A minibinder and its variants against a GST N-terminal domain-containing protein

The target was a GST N-terminal domain-containing protein from Alphaproteobacteria, or possibly one domain of it, with this sequence: MTTLYHYPLCPFSRKVRLLLRERNIDPDLIVEAYWQRRKEFLKTNPSGEVPVLIMKEEKICGHYAITEYLEENHESLLPKDNIARNEIRRIVDWFDNKFHYEVGKIILDERVQRRFLKVSKGGGLPRLERIRIAIHNLNYHMDYINTLIAERFWLTDDQISLADLTASAHISCLDYLGDIPWKKYPAVKDWYTRIKCRPSFRSLLMDQVMSIPPRGKYATLDF

The starting design was an 82-residue minibinder: MSLAEKLKKIYDDSMKELAQYVKDEIEEFLKNKEDTGQTPEDFAKNLANEAAFFAPILAERLEYGTELWEEATGIGGKKKKN

Here is the predicted structure of the unmutated complex.
């Protein structure tokens, strides 16, 4: 039995869901509104973050540790060449940190998390100035992806890797919210569509968050 | 300031915030629609959903404002635990 504590619009949870499904592992999903810092969940993971994987009676907390656990115990999504592995991990870090801090976290905090926070803890309507800054930064990252795929079929090579799965997980949260300027970046859209077509991606396309419906074309290949 | 005056200010400020938010969202939609491909129909559905979510936000603001006023004055029709 495999269980994953997750939040549907958490990019790190989505990355782990993709990695599990790429390995034909179908977890039981438990939604955790991690910003609530429930005492019982803090006993499961003291950091209070999702995802948390429970597999074969092992508890692995955090997307980084889970990613390494799966790589060490299942079919590798990394090549043997050290320089190729380095490049993939560089791009993984780019999205998990730089993209997240400059774009994803800002948009998700404003459009998703603030909606469910109490006023005393900073809840309210999205702050459009912060979202505008994040959307401005998003265009830089879309240009970067465009540069990476200009001479490659995938982000780092002619084969899909952890880099593509990581980047698409982050982008899929914003695609759910309708913030990706797909018409401006047709090559990036083609790259994303190739990932969106994968069986592993299907459960992400079926996600529904109460009071935050997906944008109308989120679940389709004709977006 | 009376409780009624405090609640009226919270309501008035919140309505100004909502009005400005709606205005700004419409302006952003018109500016960016060619980039995102968002249709007017999709935009209208999103805006309606955002506006509907404002009601519970306002309700919570009024409740929190009442709690702060009661704490500051020691006056209250209800007792609450903080």

The site on the target combined basic residues (Arg111, Arg115 and Arg132 in helices, Lys118 and Arg215 in loops) with the nonpolar Val119, Leu125, Pro126 and Leu128. Throughout, residues numbered above 100 belong to the target and the rest to the binder.

On helix 1 of the starting design, Tyr21 lay against Leu125, Pro126 and Leu128, while Glu25 paired with Arg111 and Glu28 with Arg132. Helix 2 ran from Arg215 past Arg115 to the loop around Val119. Each design was made from the best one so far, called the reference, and compared with it. All structures and binding effects here were computed, and only experiments could confirm them.

The first design, N46V with F53L, scored level with the reference. Asn46 had rested against Arg215, whereas valine found no lasting partner. Leu53 kept the phenylalanine's contact with Arg115 but gave up Ser211. Elsewhere, Glu50 lost its salt bridge to Arg115, while Asp35 met Pro181 and Asn49 met Pro213, gains that may have offset the losses. Neither substitution was kept.

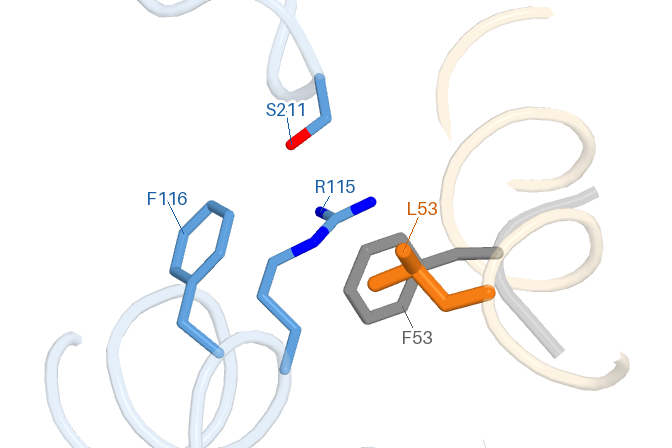
F53L is shown with the old side chain in gray, the new one in orange and target residues Arg115, Phe116 and Ser211 in blue. Only one of the repeated predictions is pictured each time, with dashes for its possible hydrogen bonds; some don't hold up in repeat predictions, and the text doesn't count them.

Together, D35N and E50D were predicted to be tolerated, with no gain over the reference. Asp35 had made a backbone-to-backbone hydrogen bond with Lys183, but Asn35 only grazed Pro181 and Lys184. Aspartate is one methylene shorter than glutamate, yet Asp50 still formed the salt bridge to Arg115, suggesting that this pairing allowed some latitude in length.

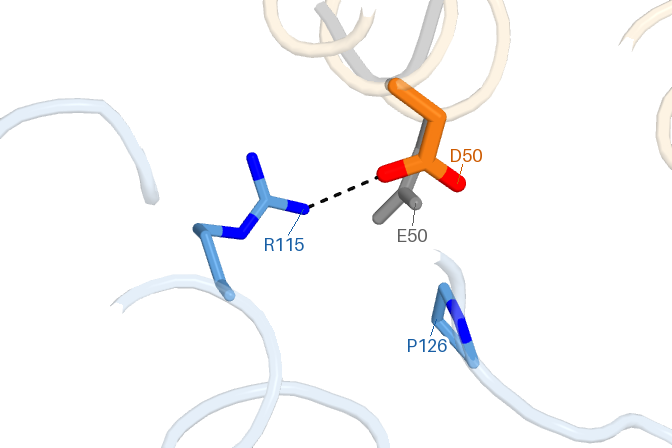
E50D is shown with target residues Arg115 and Pro126.

Pairing E50D with E60A also left the score about unchanged. Asp50 now bridged to Arg215 as well as Arg115. Glu60 had lain against Lys118 and Val119 and hydrogen-bonded to the Val119 backbone, while alanine hardly reached Val119. New contacts from Glu17 and Leu18 to Leu125 may have helped compensate. The starting design remained the reference.

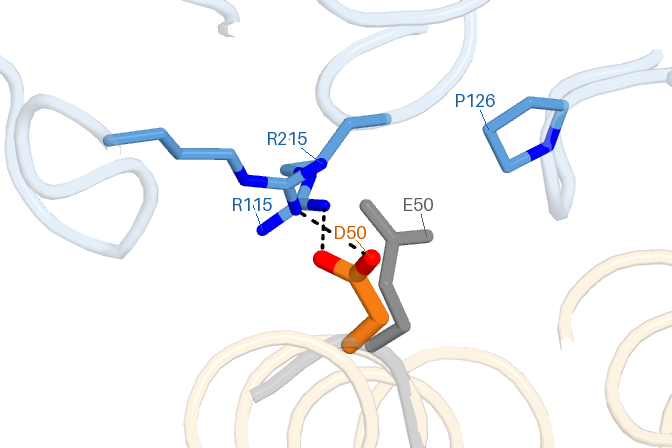
E50D appears beside target residues Arg115, Pro126 and Arg215.

The design carrying Q38D and F53K scored far below the reference. Gln38, in a binder loop, had only brushed Arg215, while Phe53 had leaned on Arg115 and Ser211. The variant could not be placed reliably on the target, so its contacts were unknown. Repulsion between Lys53 and Arg115 was a plausible cause, although the effect of Q38D could not be separated.

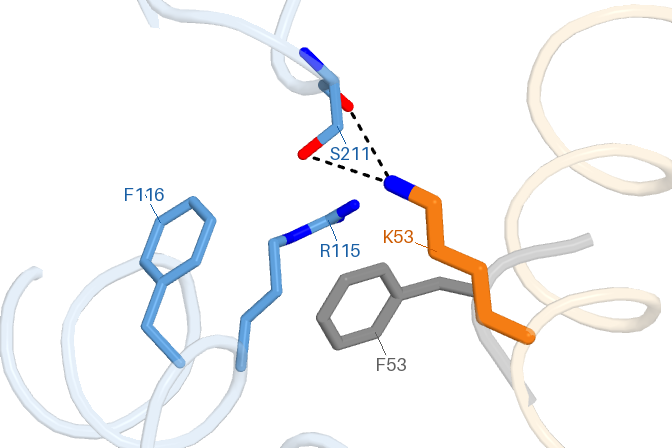
F53K is drawn with target residues Arg115, Phe116 and Ser211.

D35N combined with E50R was predicted to be tolerated, and the reference stood. Arg50 gave up the salt bridge to Arg115 and sat against Arg111 despite their like charges. Asn35 traded its bond to Lys183 for hydrogen bonds to Asn139 and Lys184, and Thr36 and Gly37 bonded to the target backbone around Gly178. Meanwhile Glu25, Asn46 and Arg61 lost their partners. The binder seemed to have absorbed the charge reversal by shifting its position.

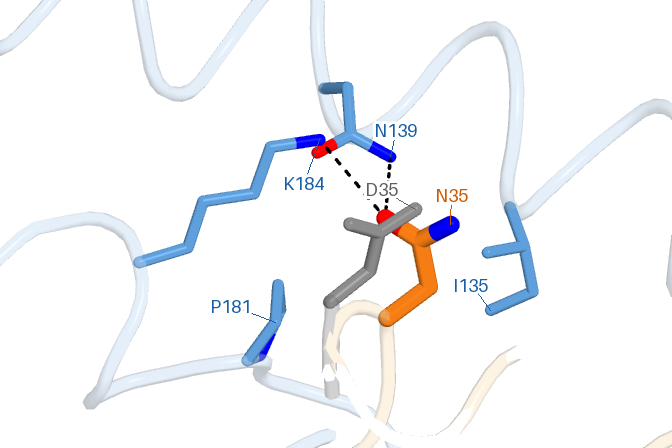
D35N is shown near target residues Ile135, Asn139, Pro181 and Lys184, with the old binder laid onto the new pose.

For F53L with E60W, the prediction was severe damage. No dependable model of the complex emerged to show what became of the contacts with Arg115, Lys118 and Val119. Because Leu53 had been tolerated earlier, suspicion fell on the tryptophan or on the combination. Position 60 had also accepted alanine, so bulk against the target loop seemed a likelier problem than loss of charge.

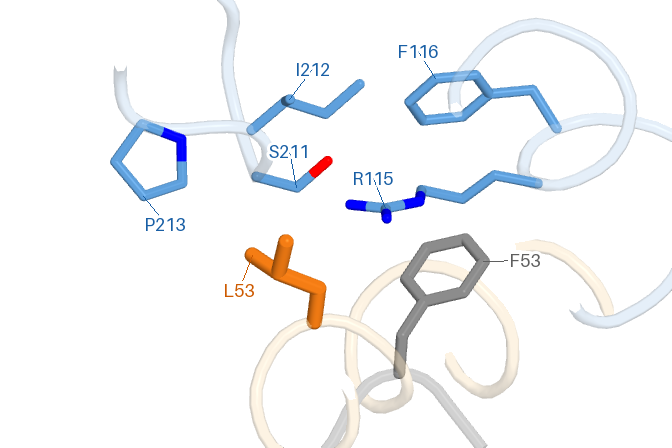
F53L appears with target residues Arg115, Phe116, Ser211, Ile212 and Pro213.

E50R and R61M together scored far below the reference. They replaced the acid paired with Arg115 and the arginine resting on Val119, and the resulting binding mode was uncertain. Arg50 had been tolerated alongside D35N, so a positive charge among the target's arginines may have been acceptable only in that rearranged setting. Met61 could also have contributed.

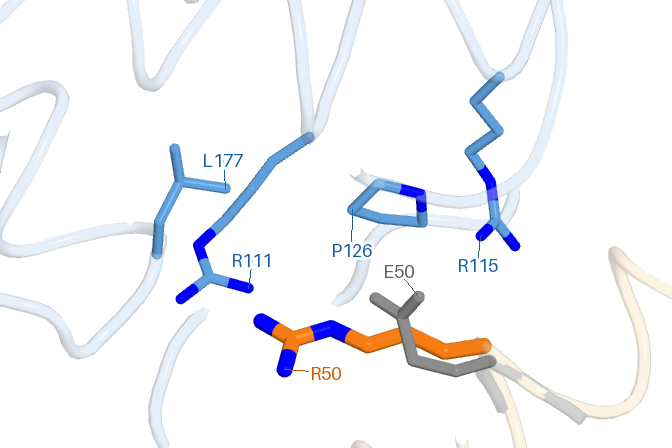
E50R is drawn among target residues Arg111, Arg115, Pro126 and Leu177.

The design carrying D24E and N46F scored far above the reference and replaced it. Asp24 had scarcely reached Leu128, whereas the longer Glu24 settled against it. Phe46 contacted Arg215 as asparagine had, but an aromatic ring offers a broader surface for an arginine to lie on. Nearby, Asp42 gained a salt bridge to Arg215 and both touched Gly216 and hydrogen-bonded to its backbone. A better fit around this target loop probably helped, though neither substitution was tested alone.

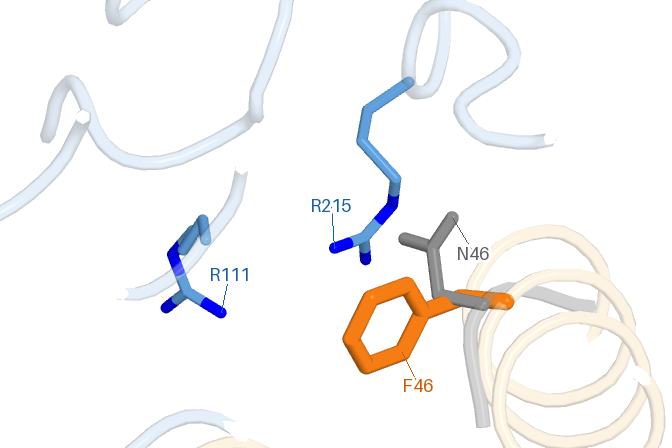
N46F is shown with target residues Arg111 and Arg215.

On this new reference, Y21G with T36L was predicted to be highly damaging. Glycine removed the ring that had covered Leu125, Pro126 and Leu128, and it also tends to destabilize helices. Thr36 had made only glancing contact with the stretch from Gly178 to Lys183. Losing the tyrosine was a natural explanation, but the variant had no trustworthy placement and Leu36 might have shared the blame.

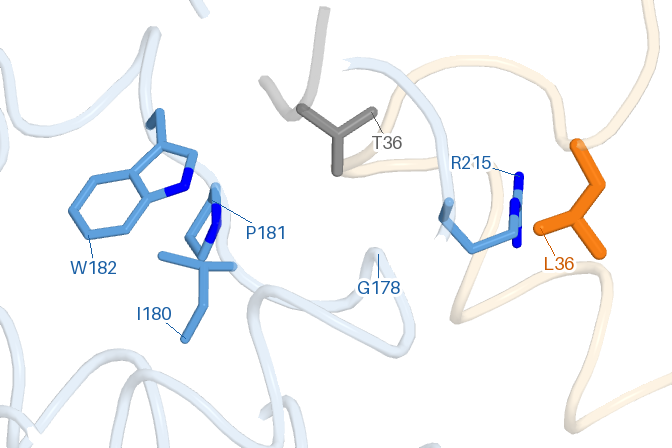
T36L is shown near target residues Gly178, Ile180, Pro181, Trp182 and Arg215, with the variant laid onto the earlier design's pose.

With D42Y and F54Y, the design scored below the reference. Tyr42 lay against Gly216 and Lys217 but lacked the aspartate's salt bridge to Arg215 and its hydrogen bond to Gly216. Tyr54 met Leu125 as phenylalanine had, and Glu24 slipped off Leu128. The lost polar contacts at position 42 seemed the likeliest cost, although a new hydroxyl beside a leucine might also have been unfavorable.

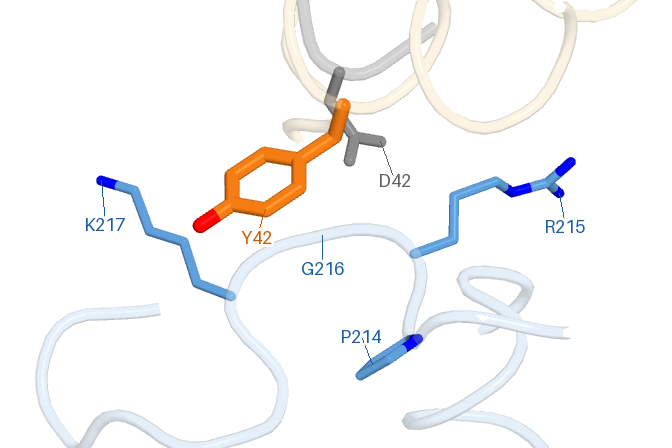
D42Y appears beside target residues Pro214, Arg215, Gly216 and Lys217.

Substituting E24K and E50N put the design far below the reference. Glu24 had touched Leu128 and Glu50 had paired with Arg115, but the new model was too uncertain to assign contacts. Both substitutions made the binder less negative, which presumably suited this arginine-rich surface poorly.

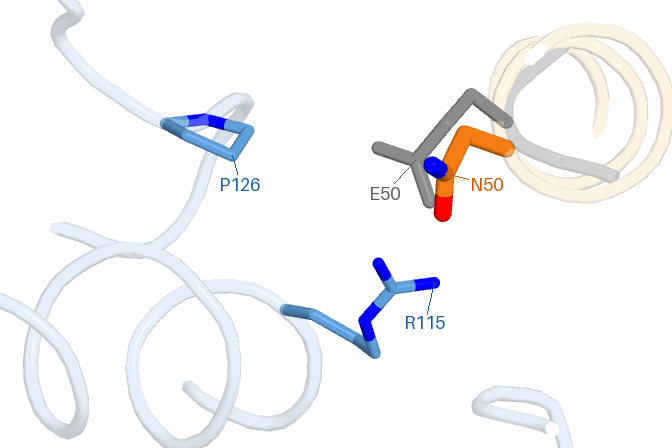
E50N is shown near target residues Arg115 and Pro126, with the variant laid onto the earlier design's pose.

T36L with E50I was predicted to be strongly damaging. Leu36, like threonine, only skimmed the region around Pro181. Ile50 could not replace the salt bridge to Arg115 and made no consistent contact. Asp42 also lost its polar links to Arg215 and Gly216, and Glu24 left Leu128. New contacts of Gln38 with Arg215 and Asn49 with Arg115 apparently did not make up the difference.

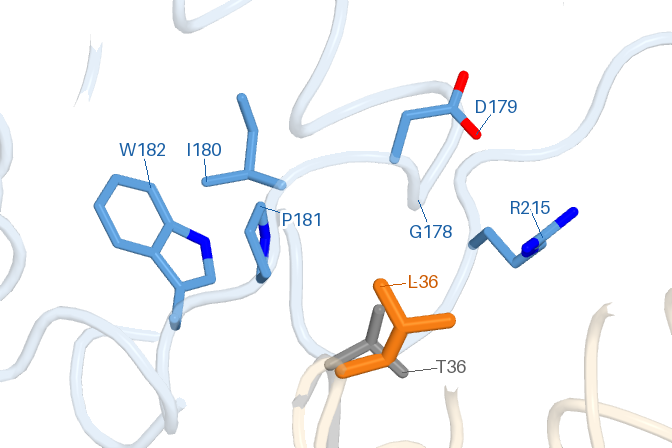
T36L is drawn with target residues Gly178, Asp179, Ile180, Pro181, Trp182 and Arg215.

When G37S accompanied E50I, the design again scored far below the reference. Gly37 had lightly touched Lys183, and serine added only faint contact with Trp182 and Phe223. Ile50 merely grazed Leu125. Asn49 gained hydrogen bonding to Arg115 and Phe53 reached Gly124, but the losses at Asp42 and Glu24 recurred. The repeated pattern pointed to the shared isoleucine, without proving its companions harmless.

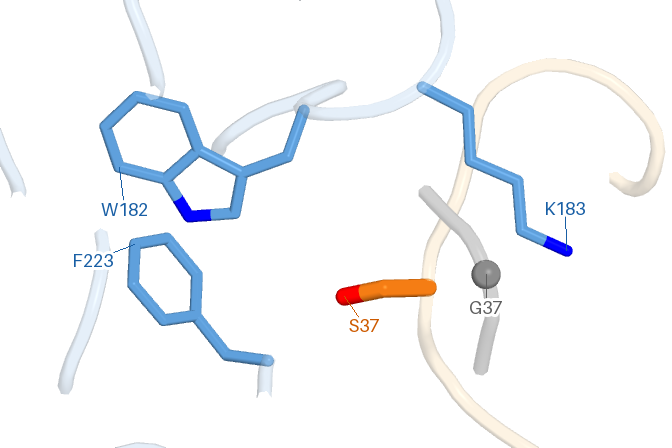
G37S appears with target residues Trp182, Lys183 and Phe223.

E28D with E60D was predicted to be advantageous, and this design became the reference. Each substitution shortened an acid while preserving its charge. Asp28 kept the salt bridge to Arg132, though not the glutamate's packing against it. Asp60 stayed against Lys118, kept the hydrogen bond to the Val119 backbone and added a salt bridge to Lys118. That new pairing may have outweighed lost packing on Val119 and between Glu24 and Leu128, but the credit could not be divided between the substitutions.

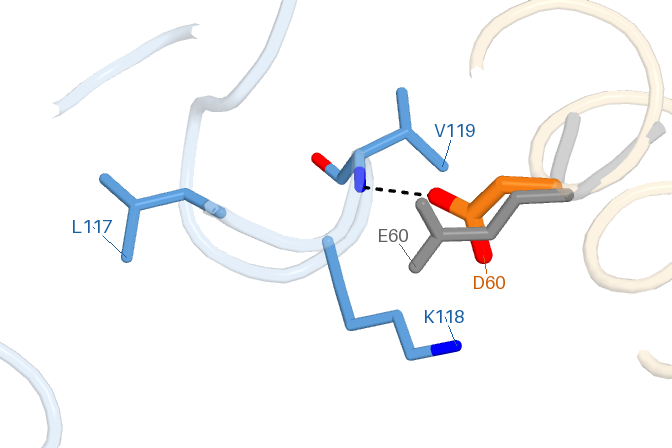
E60D is shown with target residues Leu117, Lys118 and Val119.

The combination of F46W and F53E scored on a par with the reference and was not carried forward. Trp46 lay on Arg215 as phenylalanine had. Glu53 gave up the ring's contacts with Arg115 and Phe116 but stayed against Ser211 and hydrogen-bonded to it. Asp42 lost its bonds to Arg215 and Gly216, while Gln38 met Arg215 and the Asp35 backbone bonded to that of Lys184. These exchanges appeared roughly to cancel.

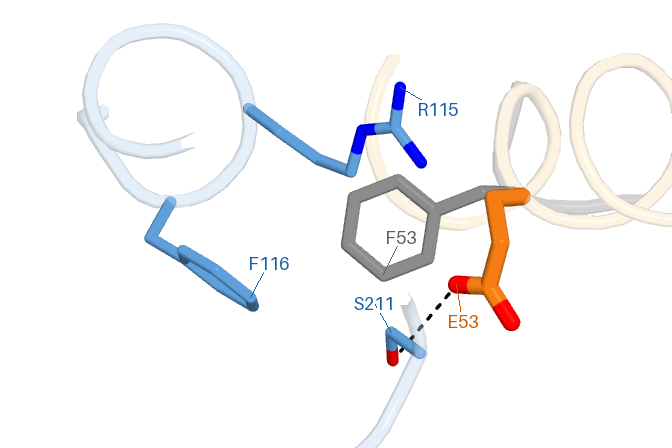
F53E is drawn beside target residues Arg115, Phe116 and Ser211.

A design with E24R and E50D scored below the reference. In that reference, Glu24 formed a salt bridge with Arg132, so arginine turned an attractive pairing into a close approach of like charges. Asp50 retained the bridge to Arg115, and Ile57 gained contact with Leu125. Since E50D had been tolerated in earlier designs, the reversal at position 24 was the more probable cause.

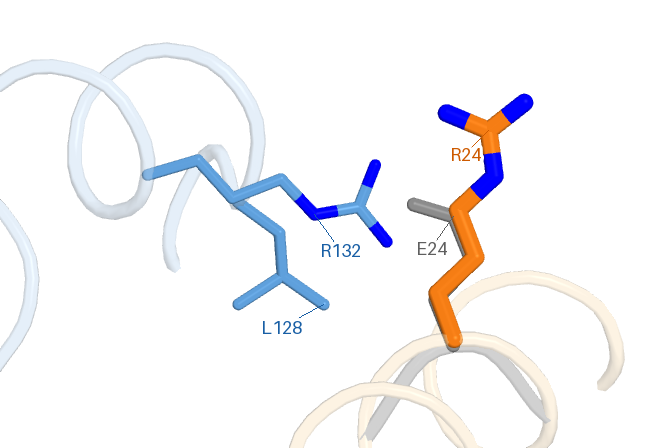
E24R appears with target residues Leu128 and Arg132.

The best design overall therefore carried D24E, E28D, N46F and E60D. It scored far above the start, and its interface was predicted with confidence. Its sequence was: MSLAEKLKKIYDDSMKELAQYVKEEIEDFLKNKEDTGQTPEDFAKFLANEAAFFAPILADRLEYGTELWEEATGIGGKKKKN

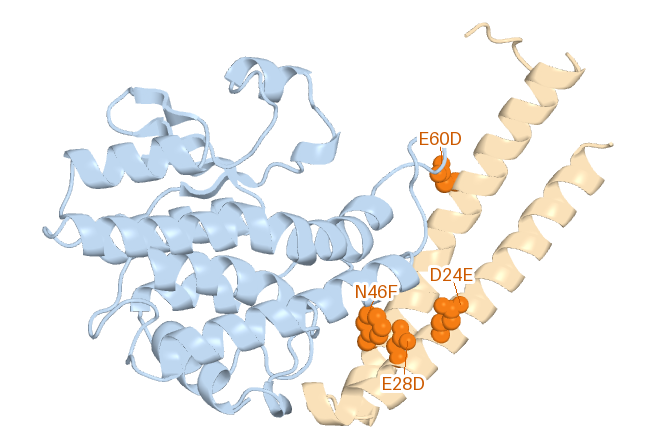
The whole final complex is shown with the target in pale blue, the binder in pale orange and the side chains that differ from the start as orange spheres.

Overall, the predictions favored a binder that met this target's basic residues with acids: Glu24 and Asp28 at Arg132, Glu25 at Arg111, Asp42 at Arg215, either glutamate or aspartate at position 50 for Arg115, and Asp60 at Lys118. They also favored an aromatic ring at position 46 against Arg215. Tyr21 and Phe54 covered the nonpolar patch around Leu125, while position 53 accepted phenylalanine, leucine or glutamate in at least one setting each.

The predictions argued against positive charge at positions 24 and 53, isoleucine or asparagine at 50, tyrosine at 42, tryptophan at 60 and glycine at 21, and arginine at 50 was unreliable. Because every design changed two residues, each of these preferences remained an inference. The pattern they supported was to keep the nonpolar patch covered and give the surrounding positive charges acidic partners of suitable reach.